# Heavy- and light-chain mutations against a *Salmonella* sulfate transporter

Target, a sulfate transporter from *Salmonella enterica* (possibly one domain of it): MTPQLTWTREAGTLMLAGELDQDVLTPLWDARVEAMTGVTRIDLSQISRVDTGGLALLAHLVNQAKKTGQCRVAVWR

Starting antibody Fv, heavy (VH) and light (VL) chains, each numbered sequentially as shown: VH: QVQLVQSGAEVRKPGASVKVSCKASGDTFPVLLTSWVRQAPGQGLEWMGGILPVNEEPNYAQAFQGRVTITANESTSTAYMELSSLRSEDTAIYYCAREGGIRDGLGYWGAGTLVTVSS VL: DIQMTQSPSTLSASIGDRVTITCRASEGIDNYLAWYQQKPGKAPKLLIYKASNLQSGAPSRFSGSGSGTDFTLTISSLQPDDFATYYCQQDYTEIFTFGGGTKLEIK

Computed backbone of the complex, before any changes:
């Protein structure tokens, strides 16, 4: 079964693909610390759909990066 | 569920500036685009610019580059649009609008702020 | 900035008619096109996003099609409530643009 949300990290960019929604976000939530390590940019260009849960996760990731004193995290669309 | 509350009507003289605010509800303000769209009497919709608050870098339509400044305050979930060097043709209703998702169109709209520029 | 050309600028039709409104982009925008309905004195209301997705709460008689540069909004059976002005808008780039609008008048 192919996951409906996937991510990869390349050169400081966290690239998300698929659907960013409440039903499929738990694996990314569980991995949030590791996935965001060294990330300055989140790329959503391959996300086809976002719901309120997905938006809340995204807001959390960018706020968490701010609180830890990391580089600013920008969101590409 | 998302509400956009805009500041009240403004009257200005030519050459002045005006700043309109747009307060959003909810905790997704930083990651959803907020746009400013104006409509002069009897005219169509004109996109002025927008900001993704987390990026802190607005984008502006070419026609407004140099006259418009769009900012966001994440702690108050409020976006601002300031238009300078006002002319009578800037008389319009100014809307803020917000995406409901990523490139899912502007799903939420404020009620608009009338700005009147007259001598 | 990407230019959006709507046609016609004004359209008259009878209740029950099938109505089509077109929108052309000056360069390819994939399917990143939205349609809005605006009634006098009101803010615009989103109808269609990503060319063909019906917004929640929009009547099922509205549909959108197209990709690339040519897009169509269709009302399958015109109702009295559909008297309004319709706008297309691209969100393909960071610089959005609206079409000039189509005023739909019901005979």
């Amino acid at each position: 079964m192919t996951p409906q949300l996937t991510w990869t990290r390349e050169a400081g960019t966290l690239m998300l693909a698929g659907e960013l929604d409440q039903d499929v976000l738990t694996p990314l939530w569980d991995a949030r610390v590791e996935a965001m390590t060294g990330v300055t940019r989140i790329d959503l260009s391959q996300i086809s759909r976002v719901d309120t849960g997905g938006l809340a996760l995204l807001a959390h990731l960018v706020n968490q990066a701010k609180k830890t004193g990391q580089c600013r995290v920008a969101v590409w669309r | 569920q998302v509400q956009l509350v805009q500041s009240g009507a403004e009257v200005r003289k030519p050459g002045a500036s005006v700043k309109v605010s747009c307060k959003a509800s909810g905790d997704t303000f930083p990651v959803l685009l907020t746009s400013w769209v104006r409509q002069a009497p009897g005219q169509g919709l004109e996109w002025m610019g927008g900001i993704l608050p987390v990026n802190e870098e607005p984008n502006y339509a070419q026609a407004f580059q140099g006259r418009v400044t769009i900012t966001a305050n994440e702690s108050t979930s409020t976006a601002y649009m300031e238009l300078s060097s006002l002319r009578s043709e800037d008389t319009a209703i100014y809307y803020c609008a917000r995406e409901g998702g990523i490139r899912d169109g502007l799903g939420y709209w404020g009620a608009g702020t009338l700005v009147t520029v007259s001598s | 900035d990407i230019q959006m050309t709507q046609s016609p600028s004004t359209l008259s039709a009878s209740i029950g008619d099938r109505v089509t409104i077109t929108c052309r982009a000056s360069e390819g925008i994939d399917n990143y096109l939205a349609w809005y309905q605006q009634k006098p004195g009101k803010a615009p209301k989103l109808l269609i996003y990503k060319a063909s997705n019906l917004q929640s709460g929009a009547p099922s008689r509205f549909s959108g099609s197209g990709s690339g540069t040519d897009f169509t909004l269709t009302i399958s059976s015109l109702q009295p409530d559909d008297f309004a002005t319709y706008y297309c808008q691209q969100d393909y780039t960071e610089i959005f643009t609206f079409g000039g609008g189509t005023k739909l008048e019901i005979k």

Every structure and outcome below is computed, not measured, so experiments could show different binding effects.

## Step 1: heavy V31→W

Heavy V31 sits in CDR-H1, where its small, greasy side chain packed against the target's L58 and A59, both on a helix. The mutation put tryptophan there. Predicted binding was much weaker, and the template stayed as it was. The model gave no reliable placement for W31, so its contacts are unknown. A likely reason is size: the large ring system may not fit where valine did.

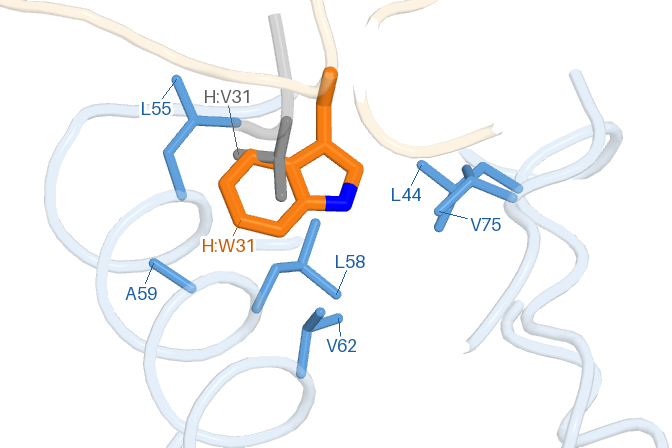
Close-up of heavy V31→W, with the old side chain gray, the new one orange, and target residues L44, L55, L58, A59, V62 and V75 blue. The close-ups each come from a single predicted structure, whose polar contacts are dashed; some don't hold up in repeat predictions, and the text doesn't count them.

## Step 2: heavy V31→I

The same valine, still touching the target's L58 and A59, was replaced by isoleucine, which is one carbon larger and equally nonpolar. Predicted binding was unchanged, and the template kept V31. I31 held both contacts and added the target's L55. Elsewhere, heavy R103 came close to the target's R77, which carries the same positive charge. That repulsion may have offset the extra greasy contact.

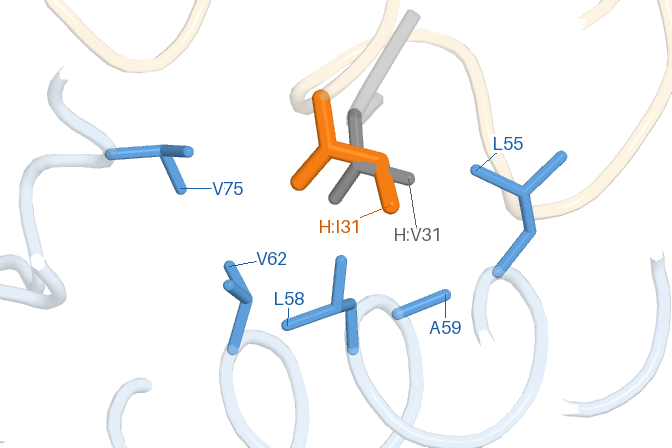
Close-up of heavy V31→I beside target residues L55, L58, A59, V62 and V75.

## Step 3: heavy V54→M + I102→D

Two loops changed together. In CDR-H2, V54 packed against the target's V62 and V75 and became methionine. In CDR-H3, I102 lay against the target's L44, V50 and R77 and became aspartate. The pair was predicted to weaken binding greatly, so neither mutation was carried forward. No trustworthy pose came back for either new residue. Aspartate's charge probably suits the greasy L44 and V50 poorly, but the two mutations were never separated, so the blame can't be assigned.

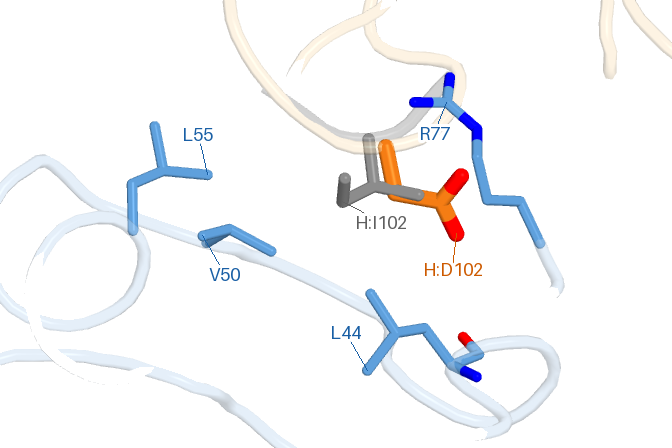
Close-up of heavy I102→D, laid onto the earlier design's pose, with target residues L44, V50, L55 and R77.

## Step 4: heavy T28→V + N55→Y

T28, in CDR-H1, packed against the target's L55. N55, in CDR-H2, touched A74 and V75 on the target, and its side chain hydrogen-bonded to the backbone of V75. They became valine and tyrosine. Predicted binding was far weaker, and the template kept T28 and N55. Neither new side chain could be placed with confidence. Tyrosine is much bulkier than asparagine and may not preserve the hydrogen bond, though the valine could share responsibility.

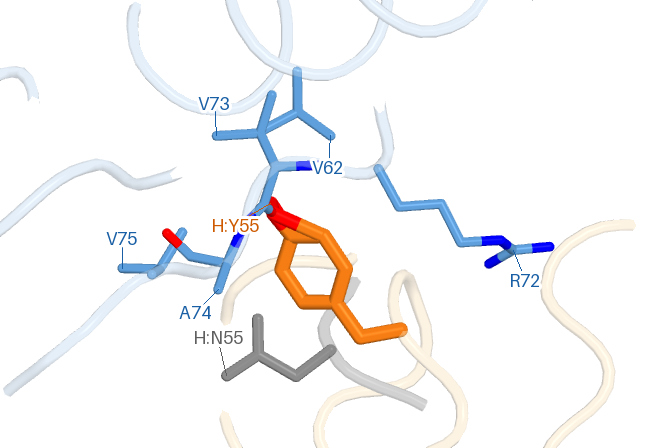
Close-up of heavy N55→Y near target residues V62, R72, V73, A74 and V75.

## Step 5: heavy V31→Y + L32→Y

These neighbors in CDR-H1 both faced the target's helix, V31 on L58 and A59, L32 on L55. Each became tyrosine. The double mutation was predicted to weaken binding by a large margin, and the template was retained. The model offered no dependable position for either ring. Two bulky side chains, each with a polar hydroxyl, probably fit this greasy surface less well than valine and leucine. How much each contributed is unknown.

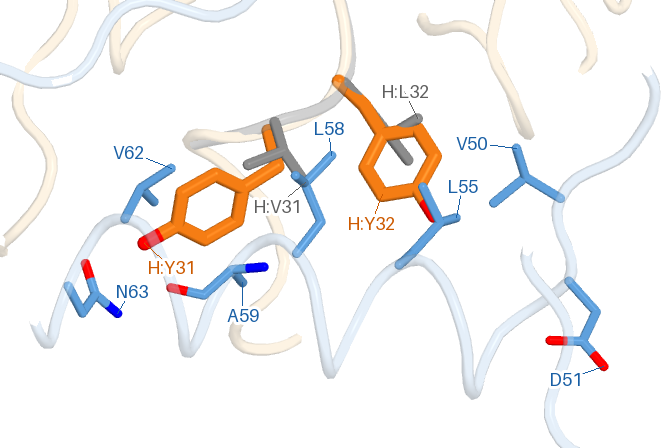
Close-up of heavy V31→Y and L32→Y, laid onto the earlier design's pose, with target residues V50, D51, L55, L58, A59, V62 and N63.

## Step 6: heavy N55→D + G101→A

N55 again started from its contacts with the target's A74 and V75, including the side-chain hydrogen bond to the V75 backbone. G101, in CDR-H3, only brushed the target's R77. The mutations brought in aspartate and alanine. Predicted binding was reduced, a plain loss rather than a drastic one, and the template did not change. The new contacts could not be resolved. Aspartate is close to asparagine in size but carries a negative charge, which may disturb the hydrogen bond; alanine's part can't be ruled out.

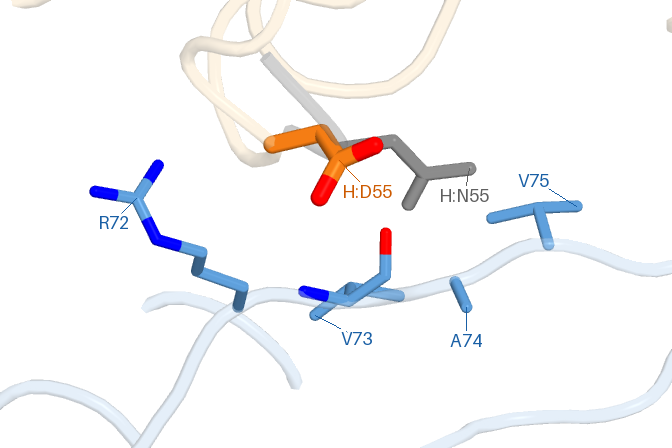
Close-up of heavy N55→D with target residues R72, V73, A74 and V75.

## Step 7: heavy G100→W

G100, in CDR-H3, made only marginal contact with the target's L55. The mutation replaced it with tryptophan, the largest side chain available. Predicted binding was unchanged, and the template kept glycine. W100 made no more of L55 than glycine had, although nearby I102 now reached that residue. The large ring appears to find little target surface here, which would explain why it neither helped nor hurt.

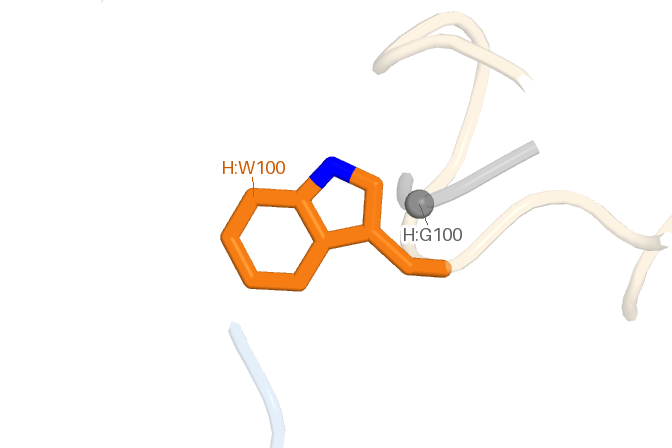
Close-up of heavy G100→W, where no target residue is close enough to be drawn.

## Step 8: heavy G100→N

At the same position, with the same faint contact to the target's L55, glycine was exchanged for asparagine, a smaller and polar side chain. Predicted binding held level, and the template again kept G100. N100 stayed at the edge of L55, just as glycine had. The position probably sits too far from the target for polarity to matter much.

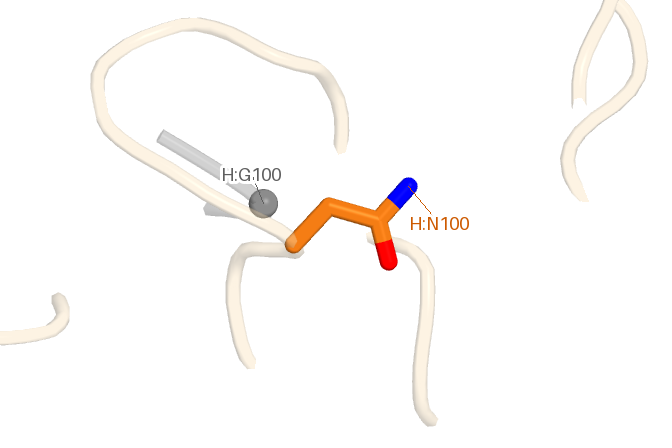
Close-up of heavy G100→N, where no target residue is close enough to be drawn.

## Step 9: heavy R103→G

R103, further along CDR-H3, had only a light contact with the target's R77. The mutation to glycine removed its whole side chain. Predicted binding became much weaker, and R103 stayed in the template. No confident placement was found for G103. The slight starting contact does not explain so large a loss, particularly since two arginines would be expected to repel each other. Glycine may have made the loop too flexible, but that is only a guess.

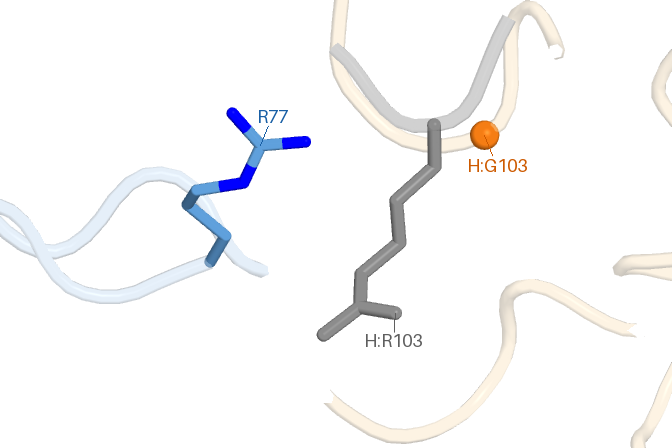
Close-up of heavy R103→G, laid onto the earlier design's pose, with target residue R77.

## Step 10: heavy V31→H + V54→K

V31 packed against the target's L58 and A59, while V54 packed against V62 and V75. Histidine and lysine took their places. The combination was predicted to weaken binding severely, and both valines remained in the template. Neither replacement had a reliable pose. Both put polar or charged groups where the target offers mostly greasy side chains, a probable mismatch, but this step alone can't say which mattered more.

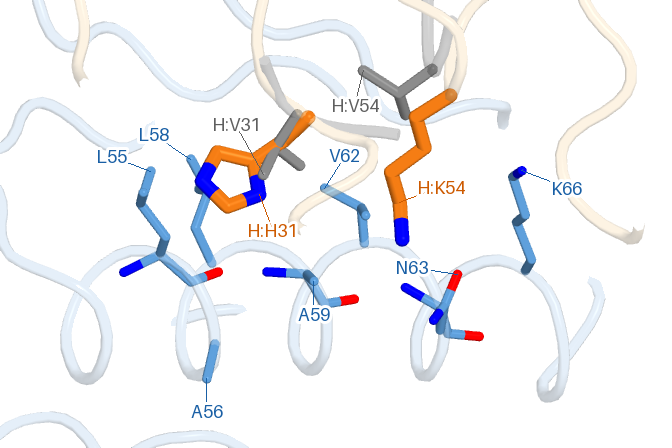
Close-up of heavy V31→H and V54→K, laid onto the earlier design's pose, with target residues L55, A56, L58, A59, V62, N63 and K66.

## Step 11: heavy T28→F + P30→L

Both positions lie in CDR-H1. T28 packed against the target's L55, and P30 had no lasting contact with the target. They became phenylalanine and leucine. Predicted binding was stronger, and both mutations entered the template. F28 spread over the target's T52, L55, A56 and A59, while L30 reached V62. Larger nonpolar side chains probably cover more of this greasy helical surface. The gain belongs to the pair, since neither mutation was modelled alone.

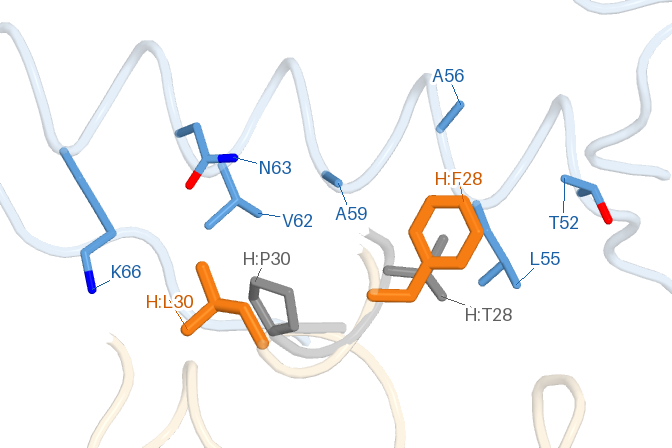
Close-up of heavy T28→F and P30→L with target residues T52, L55, A56, A59, V62, N63 and K66.

## Step 12: heavy V31→H

With F28 and L30 now alongside it, V31 still packed against the target's L58 and A59. Histidine replaced it, this time as the only mutation. Predicted binding was much weaker, and the template kept valine. H31 could not be placed confidently. Histidine's polar ring likely suits the nonpolar L58 and A59 poorly. The result also shows that this mutation is enough by itself for a large predicted loss, leaving the effect of V54→K in step 10 unresolved.

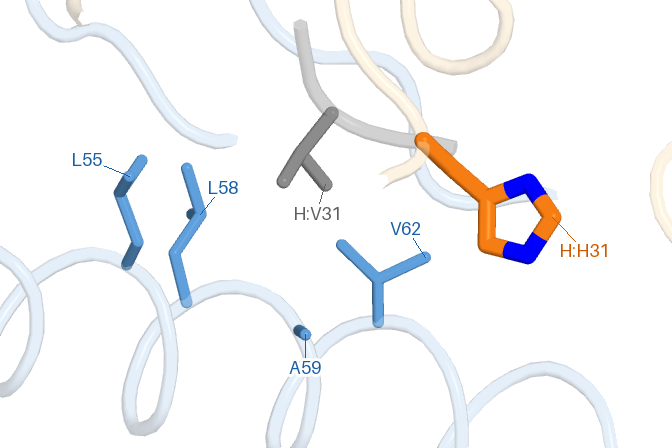
Close-up of heavy V31→H, laid onto the earlier design's pose, with target residues L55, L58, A59 and V62.

## Step 13: heavy E99→D

E99, at the start of CDR-H3, formed a salt bridge with the target's R77. Aspartate keeps the negative charge on a side chain one carbon shorter. The mutation was predicted to strengthen binding greatly, and D99 joined the template. Yet D99 itself had no lasting contact with the target, and the salt bridge was gone. Other heavy residues shifted: V31 exchanged A59 for V62, N55 packed against R72, and R103 hydrogen-bonded to the backbone of V75. The shorter side chain may have let the loop settle differently, though these contacts don't fully account for the size of the gain.

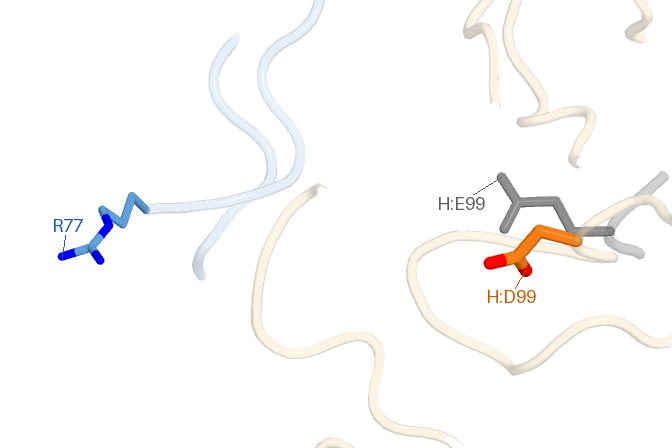
Close-up of heavy E99→D with target residue R77.

## Step 14: heavy V31→I + L33→F

In the current template, V31 packed against the target's L58 and V62, and L33, also in CDR-H1, packed against W76. They became isoleucine and phenylalanine. Predicted binding was improved, and both were carried forward. I31 now touched L55, L58, A59 and V62; F33 stayed on W76, and L30 gained contact with K66. Isoleucine's extra carbon probably fills more of the greasy surface, and an aromatic ring is a natural partner for tryptophan. In step 2, V31→I alone had made no difference, but the template was different then, so the credit stays shared.

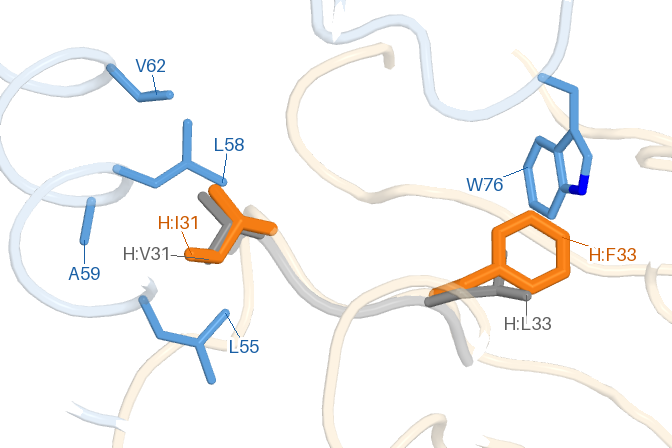
Close-up of heavy V31→I and L33→F with target residues L55, L58, A59, V62 and W76.

## Step 15: light Y92→T

Light Y92, in CDR-L3, grazed the target's W76. Threonine, smaller and without a ring, replaced it. Predicted binding was unchanged, and tyrosine stayed in the template. T92 had the same slight contact with W76, so the aromatic ring seems to have been contributing little.

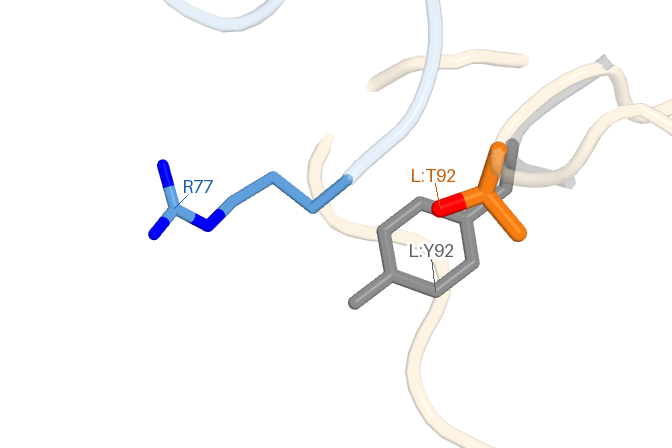
Close-up of light Y92→T with target residue R77.

## Step 16: light Y92→F

The same tyrosine, with its slight contact to the target's W76, became phenylalanine, which keeps the ring and drops the hydroxyl. Predicted binding stayed the same, and so did the template. F92 also just reached W76. The hydroxyl, like the ring, appears dispensable here.

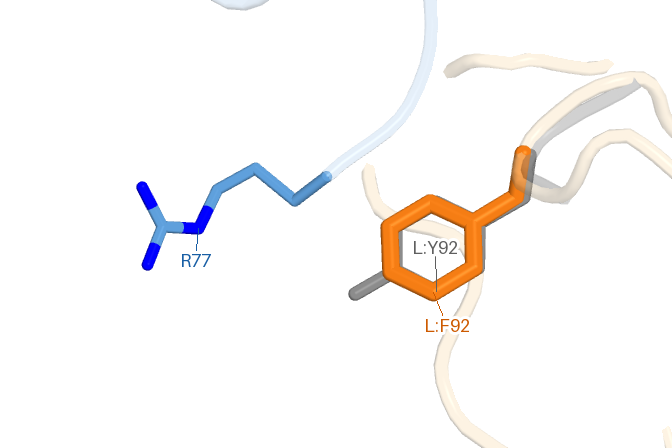
Close-up of light Y92→F with target residue R77.

## Step 17: heavy F28→V + G100→Y

F28 packed against the target's T52, L55, A56 and A59, and G100 lay at the margin of L55. Valine and tyrosine replaced them. Predicted binding was far weaker, and the template kept F28 and G100. V28 retained only L55 and A59. Y100 did gain V50 and L55, and I102 reached I47 and R49, but R103 lost its hydrogen bond and packing at V75, and the backbone of light T93 lost its hydrogen bond to W76. The new contacts probably did not make up for those losses; which mutation caused them is unclear.

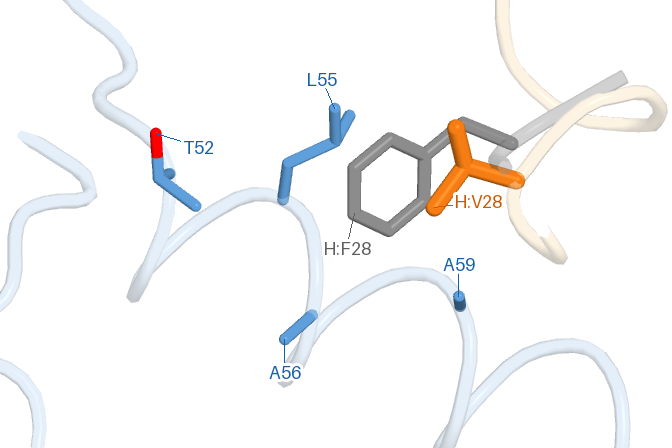
Close-up of heavy F28→V with target residues T52, L55, A56 and A59.

## The resulting design

The best design was the template from step 14. It carries T28→F, P30→L, V31→I, L33→F and E99→D, all in the heavy chain, and its predicted binding is much stronger than the starting antibody's.

Final design, heavy and light chains: VH: QVQLVQSGAEVRKPGASVKVSCKASGDFFLILFTSWVRQAPGQGLEWMGGILPVNEEPNYAQAFQGRVTITANESTSTAYMELSSLRSEDTAIYYCARDGGIRDGLGYWGAGTLVTVSS VL: DIQMTQSPSTLSASIGDRVTITCRASEGIDNYLAWYQQKPGKAPKLLIYKASNLQSGAPSRFSGSGSGTDFTLTISSLQPDDFATYYCQQDYTEIFTFGGGTKLEIK

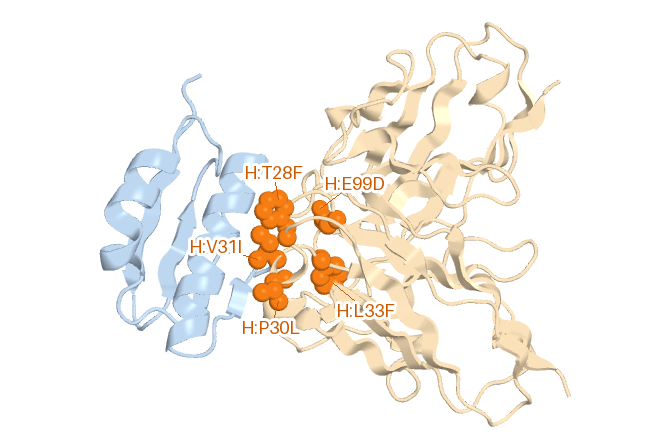
The whole final complex, with the target pale blue, the binder pale orange, and side chains that differ from the start shown as orange spheres.

## What this target wants from a binder

The predictions favor a greasy heavy CDR-H1 against the target's helical surface around L55, L58, A59 and V62. Position 31 wants a compact, branched nonpolar side chain: valine and isoleucine were tolerated, while tryptophan and histidine each brought a large predicted loss alone. Phenylalanine at 28 and leucine at 30 are favored as a pair, and phenylalanine at 33 suits W76, though its own share of the gain is unproven.

At the target's strand edge, the predictions favor keeping N55, whose side chain hydrogen-bonds to the backbone of V73 in the final model. Both replacements there came with a partner mutation, so that advice is tentative. R103 looks important: it hydrogen-bonds to the V75 backbone, and its loss to glycine was costly. Aspartate is favored at 99, even without a salt bridge. The nonpolar V54 and I102 are best left alone, with the caution that their replacements were never isolated.

Heavy E57 and E74 pair with the target's R72 and K66 in the final model, a sensible use of negative charge, although neither was mutated. Heavy G100 and light Y92 tolerated single changes and offer little to gain. Above all, the predictions advise against polar or oversized side chains at position 31, and against judging a mutation by one contact: E99→D lost a salt bridge and still came out far ahead.